Reshaping a nanobody against a winged helix protein

Our target is a winged helix DNA-binding domain-containing protein from Bacteroidota, possibly just one domain of it. Its sequence is: MGLIDNINKLFDHRIRLGIMSILMVNEEVDFNRLKELLNVTDGNLASHTKTLEKAEYIKIEKSFIGKKPNTRYAATPLGKLSFKKHIEALENIIKNQN

We start from this nanobody, numbered sequentially rather than by an antibody scheme: DVQLVESGGGLVQPGGSLRLSCAASGFTFSDYGMGWFRQAPGKEREFIGTIESSDGRAWYAVSEKGRFTISRDNSKNTLYLQMNSLRPEDTAVYYCARDKSPDADFQFAYWGQGTLVTVSS

The predicted pose of the binder on its target:
């Protein structure tokens, strides 16, 4: 088993890593804010958030503000735990290099 | 076939304790991370915690820290949830789950049928 084989592959993409990082410190973020922070296209964001939702790492909640659709994102407890474990795995790799 | 069967649910008084079991078959139990979830009536499924295959380390949702303990006995192919200081809000159907793959990614893909725990006087 190689040095990085235990890294969670769902966080092996800079955009998904970015999504989880934002949601760890923000209770809830809407689509436009998340897109702005990550500087990505609508389709790219939708694809990556769908991947995270399928793993139950985030919740996606659709609603309306007036007549305007509003999509909001939040990390689930499982998603938060999985991300913390990922960060710990990276720290352990660094420590074992010394 | 992957099969997970929870047991040990029932009626328990507030402040009491209960140990749930999850009997596993159809796969090499020791290769997989496992988890516990619960679902109260009318609510979404709630994550409780996980236990790794490699070193038996358990990880818990922050809200459940200190009252619940996850353990496993690989010689018996059984996952356990020890619940202490039970409260009426712990009333739910409790599910065990198996990780999708041996890589311990905690992408739970296989589920038991659940066991009902009722905490009531």
């Amino acid at each position: 088993m190689g040095l990085i084989d235990n890294i969670n592959k769902l966080f092996d993409h800079r955009i998904r890593l970015g999504i989880m990082s934002i949601l760890m410190v923000n209770e809830e973020v809407d689509f436009n804010r998340l897109k702005e922070l990550l500087n990505v296209t609508d389709g790219n964001l939708a694809s990556h958030t769908k991947t995270l939702e399928k793993a139950e790492y985030i919740k996606i909640e659709k609603s309306f503000i007036g007549k305007k659709p509003n999509t909001r994102y939040a990390a689930t407890p499982l998603g938060k735990l999985s991300f913390k474990k990922h960060i710990e795995a990276l720290e352990n790799i660094i420590k074992n290099q010394n | 076939d992957v099969q997970l069967v929870e047991s040990g649910g029932g009626l328990v008084q507030p402040g009491g304790s209960l140990r749930l079991s999850c009997a596993a078959s159809g796969f090499t139990f020791s290769d997989y991370g496992m988890g516990w979830f619960r679902q109260a009536p009318g609510k979404e499924r709630e994550f409780i915690g996980t236990i790794e295959s490699s070193d038996g380390r358990a990880w818990y949702a922050v809200s459940e820290k200190g009252r619940f303990t996850i353990s496993r006995d690989n010689s018996k192919n059984t996952l356990y949830l020890q619940m202490n200081s039970l409260r009426p809000e712990d009333t739910a159907v409790y599910y065990c789950a198996r990780d999708k793959s041996p890589d311990a990614d905690f992408q739970f893909a296989y589920w038991g049928q659940g066991t009902l725990v009722t905490v009531s006087s």

The site on the target includes a helical face, where hydrophobic Leu78 and Leu81 lie beside charged Lys85 and Glu88. It extends to a loop spanning Asp5 to Leu10 and a stretch from Ala55 to Lys59.

At the outset, the binder's framework pairs Glu44 with target Lys59 and Arg45 with target Glu56, while its Phe47 rests on the helical face. CDR2 meets that face too, and CDR3 reaches both helix and loops. All the structures and outcomes here are computational estimates, and none has been measured. We compare each mutant with the reference, the best design so far, and every swap is in the binder.

1. We begin with p.Arg57Tyr and p.Trp59Asp in CDR2 and p.Asp103Gln in CDR3, and predicted binding is reduced. In the reference, Arg57 forms a salt bridge with target Glu88, Trp59 covers target Leu81, Lys85 and Glu88, and Asp103 only grazes target Asn6. The mutant cannot be placed reliably, but losing the bridge and putting an acid near Glu88 are plausible costs.

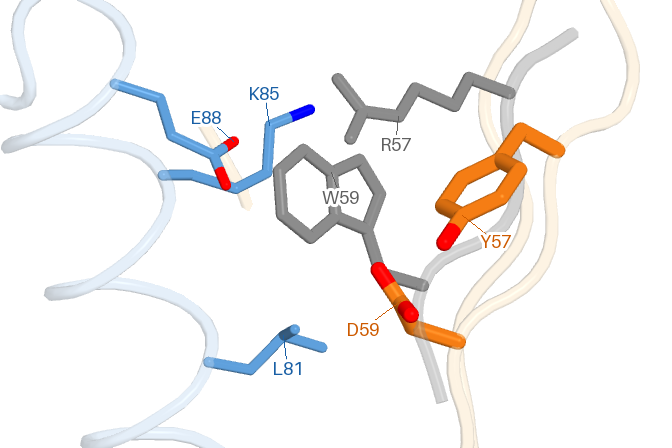
The swaps p.Trp59Asp and p.Arg57Tyr, old side chains gray and new ones orange, with target Leu81, Lys85 and Glu88 in blue. The close-ups each come from a single predicted structure, whose polar contacts are dashed; the text counts only contacts that most of the models share.

2. With p.Asp99Leu, p.Ala104Pro and p.Gln107Gly, all in CDR3, the modelled interface deteriorates sharply. Asp99 has no stable partner, but the Ala104 backbone hydrogen-bonds to target Lys85, and Gln107 lies against target Leu10. Proline restricts the backbone and glycine removes a side chain, so either might hurt, though no dependable structure emerges to tell us.

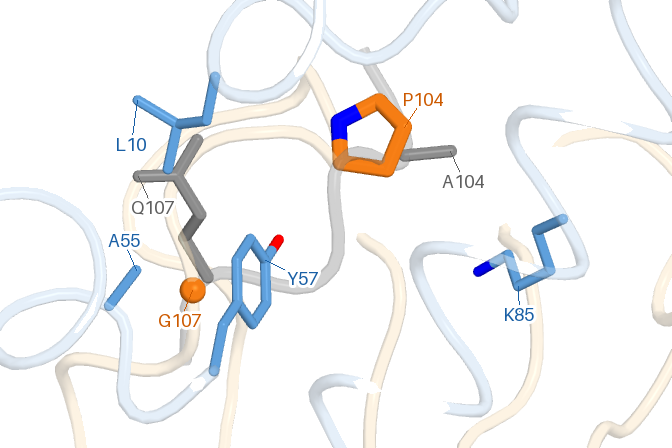
The swaps p.Ala104Pro and p.Gln107Gly, with target Leu10, Ala55, Tyr57 and Lys85.

3. Combining p.Asp103Ser, p.Asp105Thr and p.Phe108Val in CDR3 gives a mutant that underperforms in silico. Asp105 rests on target Asn8 and makes backbone hydrogen bonds to it and to target Tyr57, while Phe108 meets target Leu78. The new contacts are uncertain; valine may be too short to replace the ring, but we cannot separate the swaps.

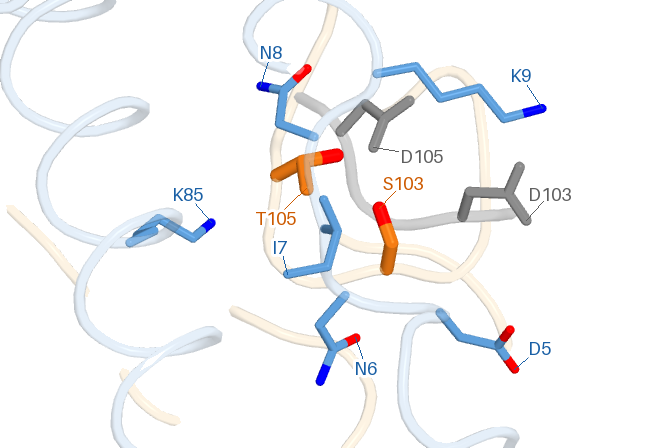
The swaps p.Asp105Thr and p.Asp103Ser, with target Asp5 through Lys9 and Lys85.

4. Now take p.Ala104Tyr alone: the modelled interaction gets weaker. Alanine reaches target Lys85 through its backbone, and with tyrosine the binder finds no clear placement. I infer that this part of CDR3 accommodates a large ring poorly.

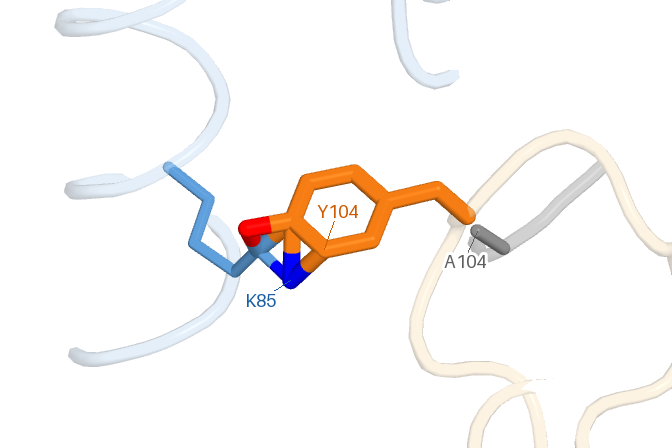
The swap p.Ala104Tyr, with target Lys85.

5. Next come p.Glu52Tyr in CDR2 and p.Asp103Ser and p.Gln107Tyr in CDR3, which together reduce predicted binding. Glu52 forms a salt bridge with target Lys85, something neutral tyrosine cannot do. The contact of Gln107 with target Leu10 may also suffer, though the mutant's geometry is too uncertain to say.

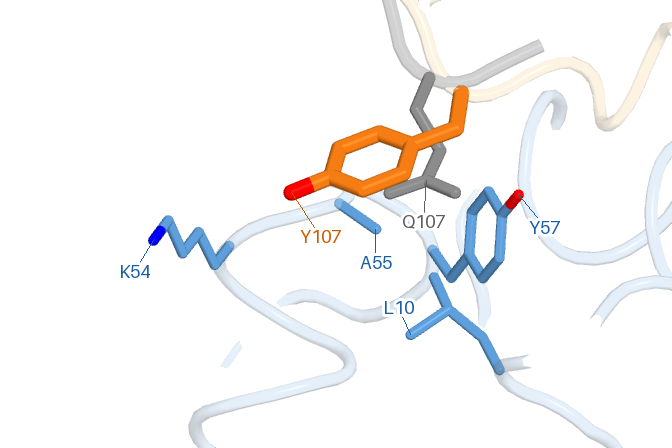
The swap p.Gln107Tyr, with target Leu10, Lys54, Ala55 and Tyr57.

6. Under p.Glu52Tyr, p.Arg57Asn and p.Phe106Thr, the modelled interaction gets much weaker. These remove the CDR2 charges that pair with target Lys85 and Glu88, plus a CDR3 ring lying against that lysine. No trustworthy arrangement results, perhaps because so much of the hold on the helix goes at once. Our reference is still the starting design.

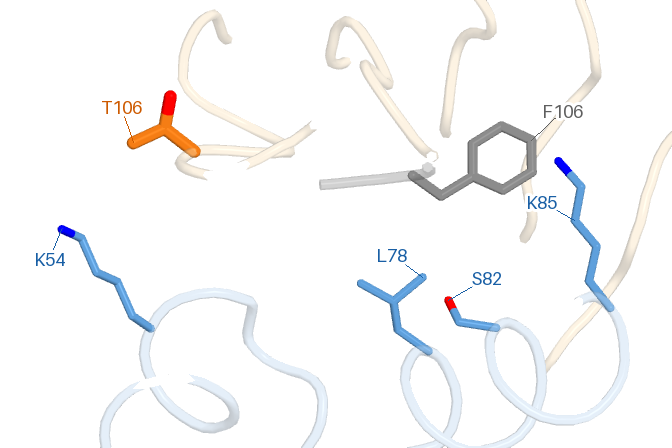
The swap p.Phe106Thr, laid onto the earlier design's pose, with target Lys54, Leu78, Ser82 and Lys85.

7. Pair p.Asp55Ser in CDR2 with p.Ala104Gly in CDR3, and predicted binding is improved. Neither residue at position 55 keeps a target contact, and Gly104 retains alanine's backbone hydrogen bond to target Lys85. Glycine may let the loop settle more easily, but these contacts do not explain the gain. Both swaps enter the reference.

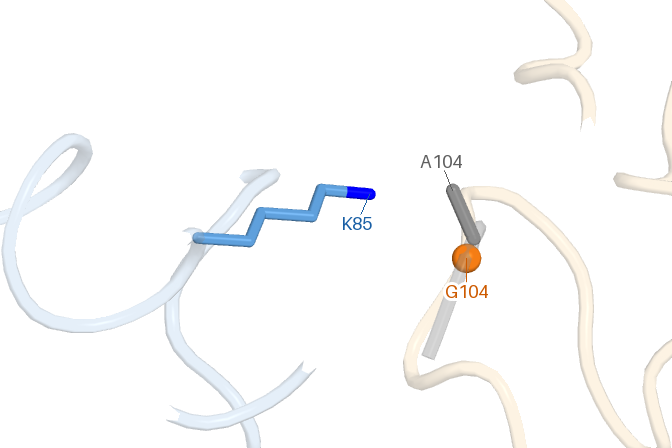
The swap p.Ala104Gly, with target Lys85.

8. With p.Ser55Phe, the modelled interface deteriorates. Like serine, the ring finds no lasting partner on the target, while over in CDR3, Gln107 loses a contact it now has with target Ala55. That suggests an indirect cost of bulk in CDR2, and we keep serine.

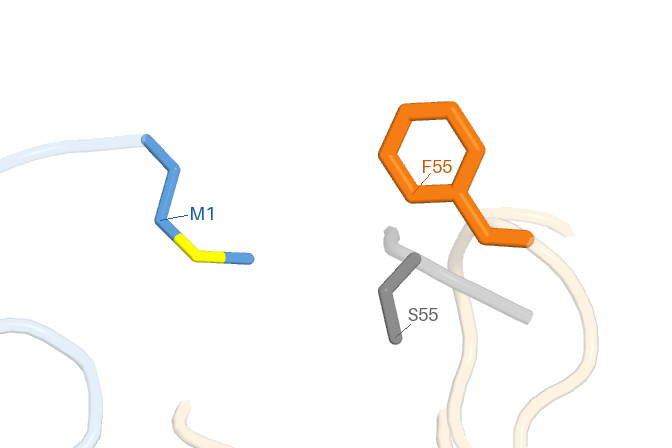
The swap p.Ser55Phe, with target Met1.

9. The single swap p.Phe108Thr greatly reduces predicted binding. Phenylalanine offers target Leu78 a broad hydrophobic surface, whereas threonine is small and partly polar. Although the mutant's contacts cannot be assigned, this isolated change argues that covering the leucine matters.

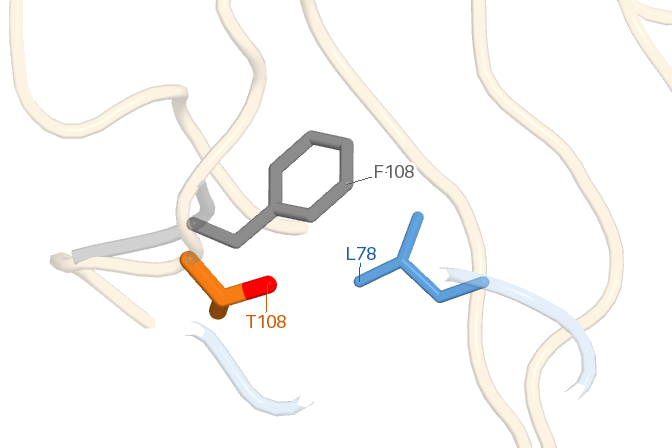
The swap p.Phe108Thr, with target Leu78.

10. A mutant carrying p.Ser53Gly, p.Gly104Pro and p.Phe106Leu underperforms in silico. Position 53 stays out of steady contact, but the binder shifts. Pro104 now lies on target Lys9 and Leu10, and binder Pro102 on target Asn6, Ile7 and Asn8. Meanwhile, positions 104 and 106 let go of target Lys85, and Asp105 loses target Asn8 and Tyr57. The new packing apparently fails to repay those losses.

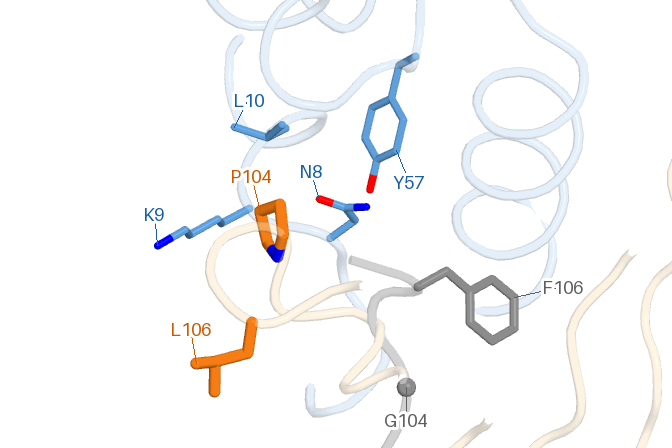
The swaps p.Gly104Pro and p.Phe106Leu, with the old binder laid onto the new pose, and target Asn8, Lys9, Leu10 and Tyr57.

11. A mutant carrying p.Ser53Gly and p.Ser54Lys in CDR2 and p.Asp99Leu in CDR3 outperforms the reference in silico. None of these positions touches the target consistently, before or after. Elsewhere, Phe106 gains a backbone hydrogen bond to target Tyr57, and framework Phe47 leaves target Pro77. The benefit may come through loop shape, with no single swap identifiable as the cause. We carry all three forward.

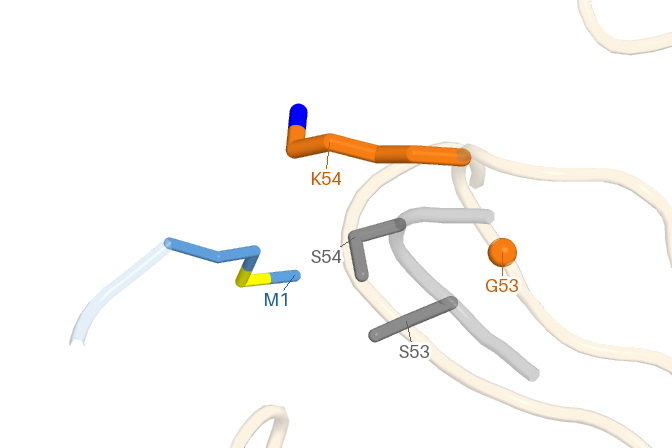
The swaps p.Ser54Lys and p.Ser53Gly, with target Met1.

12. When we apply p.Lys54Arg, p.Arg57Thr and p.Gly104Phe, the modelled interface deteriorates badly. Position 54 remains without a partner, and Thr57 gives up the salt bridge to target Glu88. Gly104, which by now bonds backbone to backbone with target Asp5, becomes a phenylalanine that merely brushes target Asn6. Binder Phe37 gains target Leu78, but Glu52 loses its bridge to target Lys85, Asp105 its bond to target Lys9, and Gln107 its contact with target Ala55. Lost charge pairing and loop bulk could both contribute.

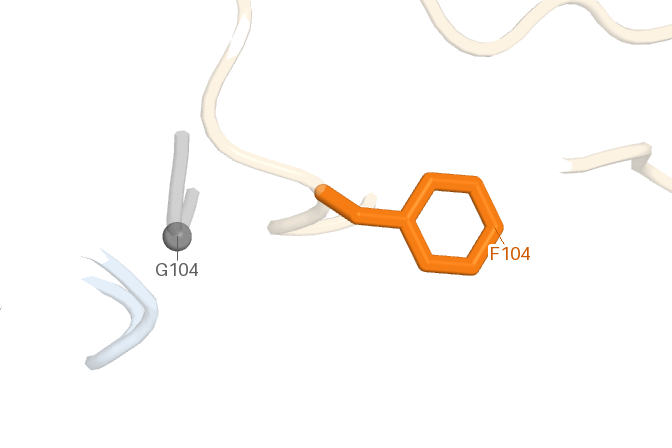
The swap p.Gly104Phe, with the old binder laid onto the new pose and no target residue near enough to draw.

13. With p.Gln107Phe and p.Phe108Val, predicted binding is strongly reduced. In the reference, Gln107 sits against target Leu10 and Ala55, and Phe108 against target Leu78; the mutant has no well-defined placement. Losing the ring at 108 fits what we saw with threonine, although the neighboring swap may share the blame.

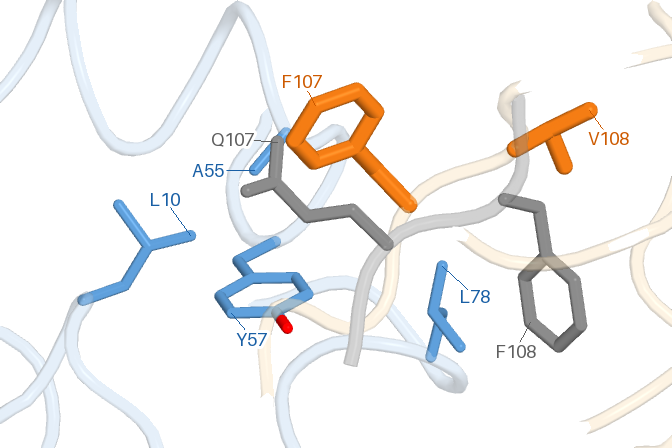
The swaps p.Gln107Phe and p.Phe108Val, with target Leu10, Ala55, Tyr57 and Leu78.

14. Add just a hydroxyl, through p.Phe106Tyr, and the modelled interaction gets weaker. Phe106 nestles among target Leu78, Leu81, Ser82 and Lys85. Tyrosine keeps the backbone bond to target Tyr57 but loses Leu81 and Ser82, even as binder Phe47 regains target Pro77. A polar tip probably suits this largely nonpolar patch less well.

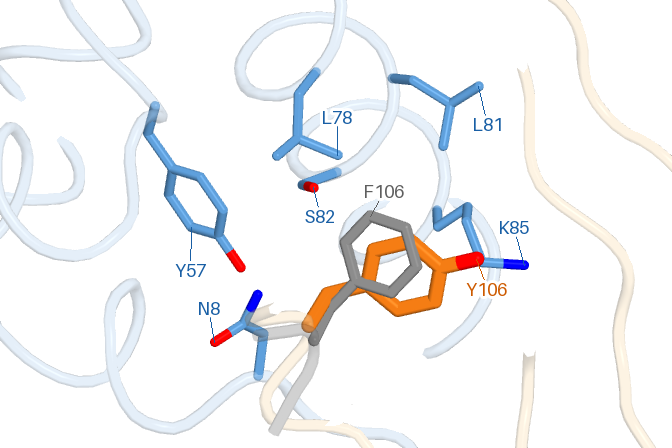
The swap p.Phe106Tyr, with target Tyr57, Leu78, Leu81, Ser82 and Lys85.

15. With p.Asp103Ile in CDR3, the modelled interface improves. Aspartate hardly reaches target Asp5, whereas isoleucine packs against it. Gly104 also gains a hydrogen bond to the backbone of target Lys9, as Asp105 loses one. Removing a negative charge near another acid, while adding packing surface, plausibly helps the loops meet. Ile103 joins the reference.

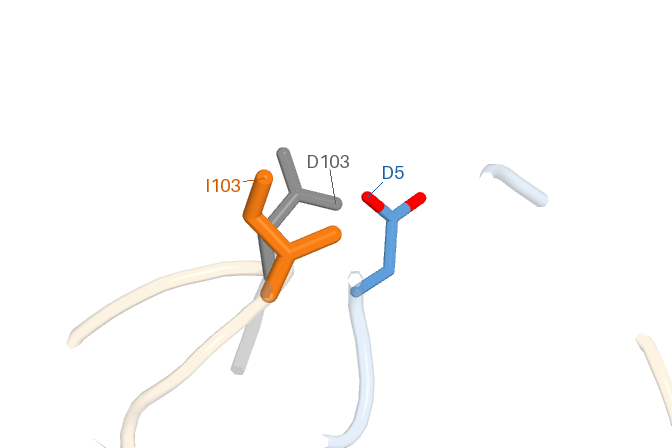
The swap p.Asp103Ile, with target Asp5.

16. Together, p.Arg57Gly and p.Phe106Pro make the modelled interaction far weaker. Glycine cannot bridge to target Glu88, and proline replaces the aromatic ring on the helix while constraining a backbone that bonds to target Tyr57. Either could be costly, and no reliable complex emerges. The reference stands.

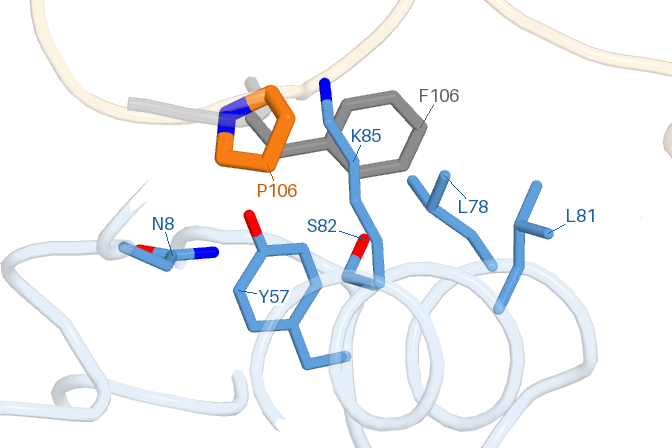
The swap p.Phe106Pro, with target Tyr57, Leu78, Leu81, Ser82 and Lys85.

The best design is therefore mutant 15, carrying p.Ser53Gly, p.Ser54Lys, p.Asp55Ser, p.Asp99Leu, p.Asp103Ile and p.Ala104Gly. It far outperforms the start in silico, although confidence in its predicted interface is only moderate. Its sequence is: DVQLVESGGGLVQPGGSLRLSCAASGFTFSDYGMGWFRQAPGKEREFIGTIEGKSGRAWYAVSEKGRFTISRDNSKNTLYLQMNSLRPEDTAVYYCARLKSPIGDFQFAYWGQGTLVTVSS

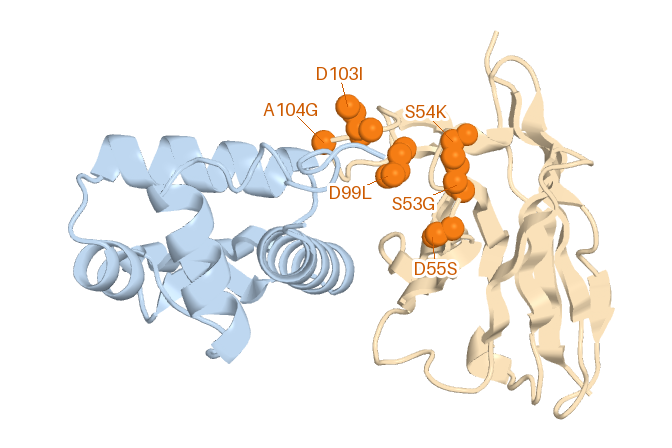
The whole final complex, target pale blue and binder pale orange, with side chains that differ from the start as orange spheres.

So what does this target want? The predictions favor aromatic cover for its helical face, from binder Phe47, Trp59, Phe106 and Phe108, with single swaps directly supporting the last two. Around that patch they retain complementary charges: binder Glu44, Arg45, Glu52 and Arg57 pair with target Lys59, Glu56, Lys85 and Glu88, respectively, though none is tested alone.

Toward the target's loops, the predictions favor nonpolar isoleucine at binder position 103 and a small residue at 104, where glycine bonds to the backbone of target Asp5 and Lys9. Gln107 stays against target Leu10 and Ala55. The swaps at 53, 54, 55 and 99 make no steady contact and are supported only in combination. The models advise against bulky rings at 55 or 104, tyrosine at 106 and a small side chain at 108. With less certainty, they also disfavor proline at 104 or 106 and removing the CDR2 salt bridges.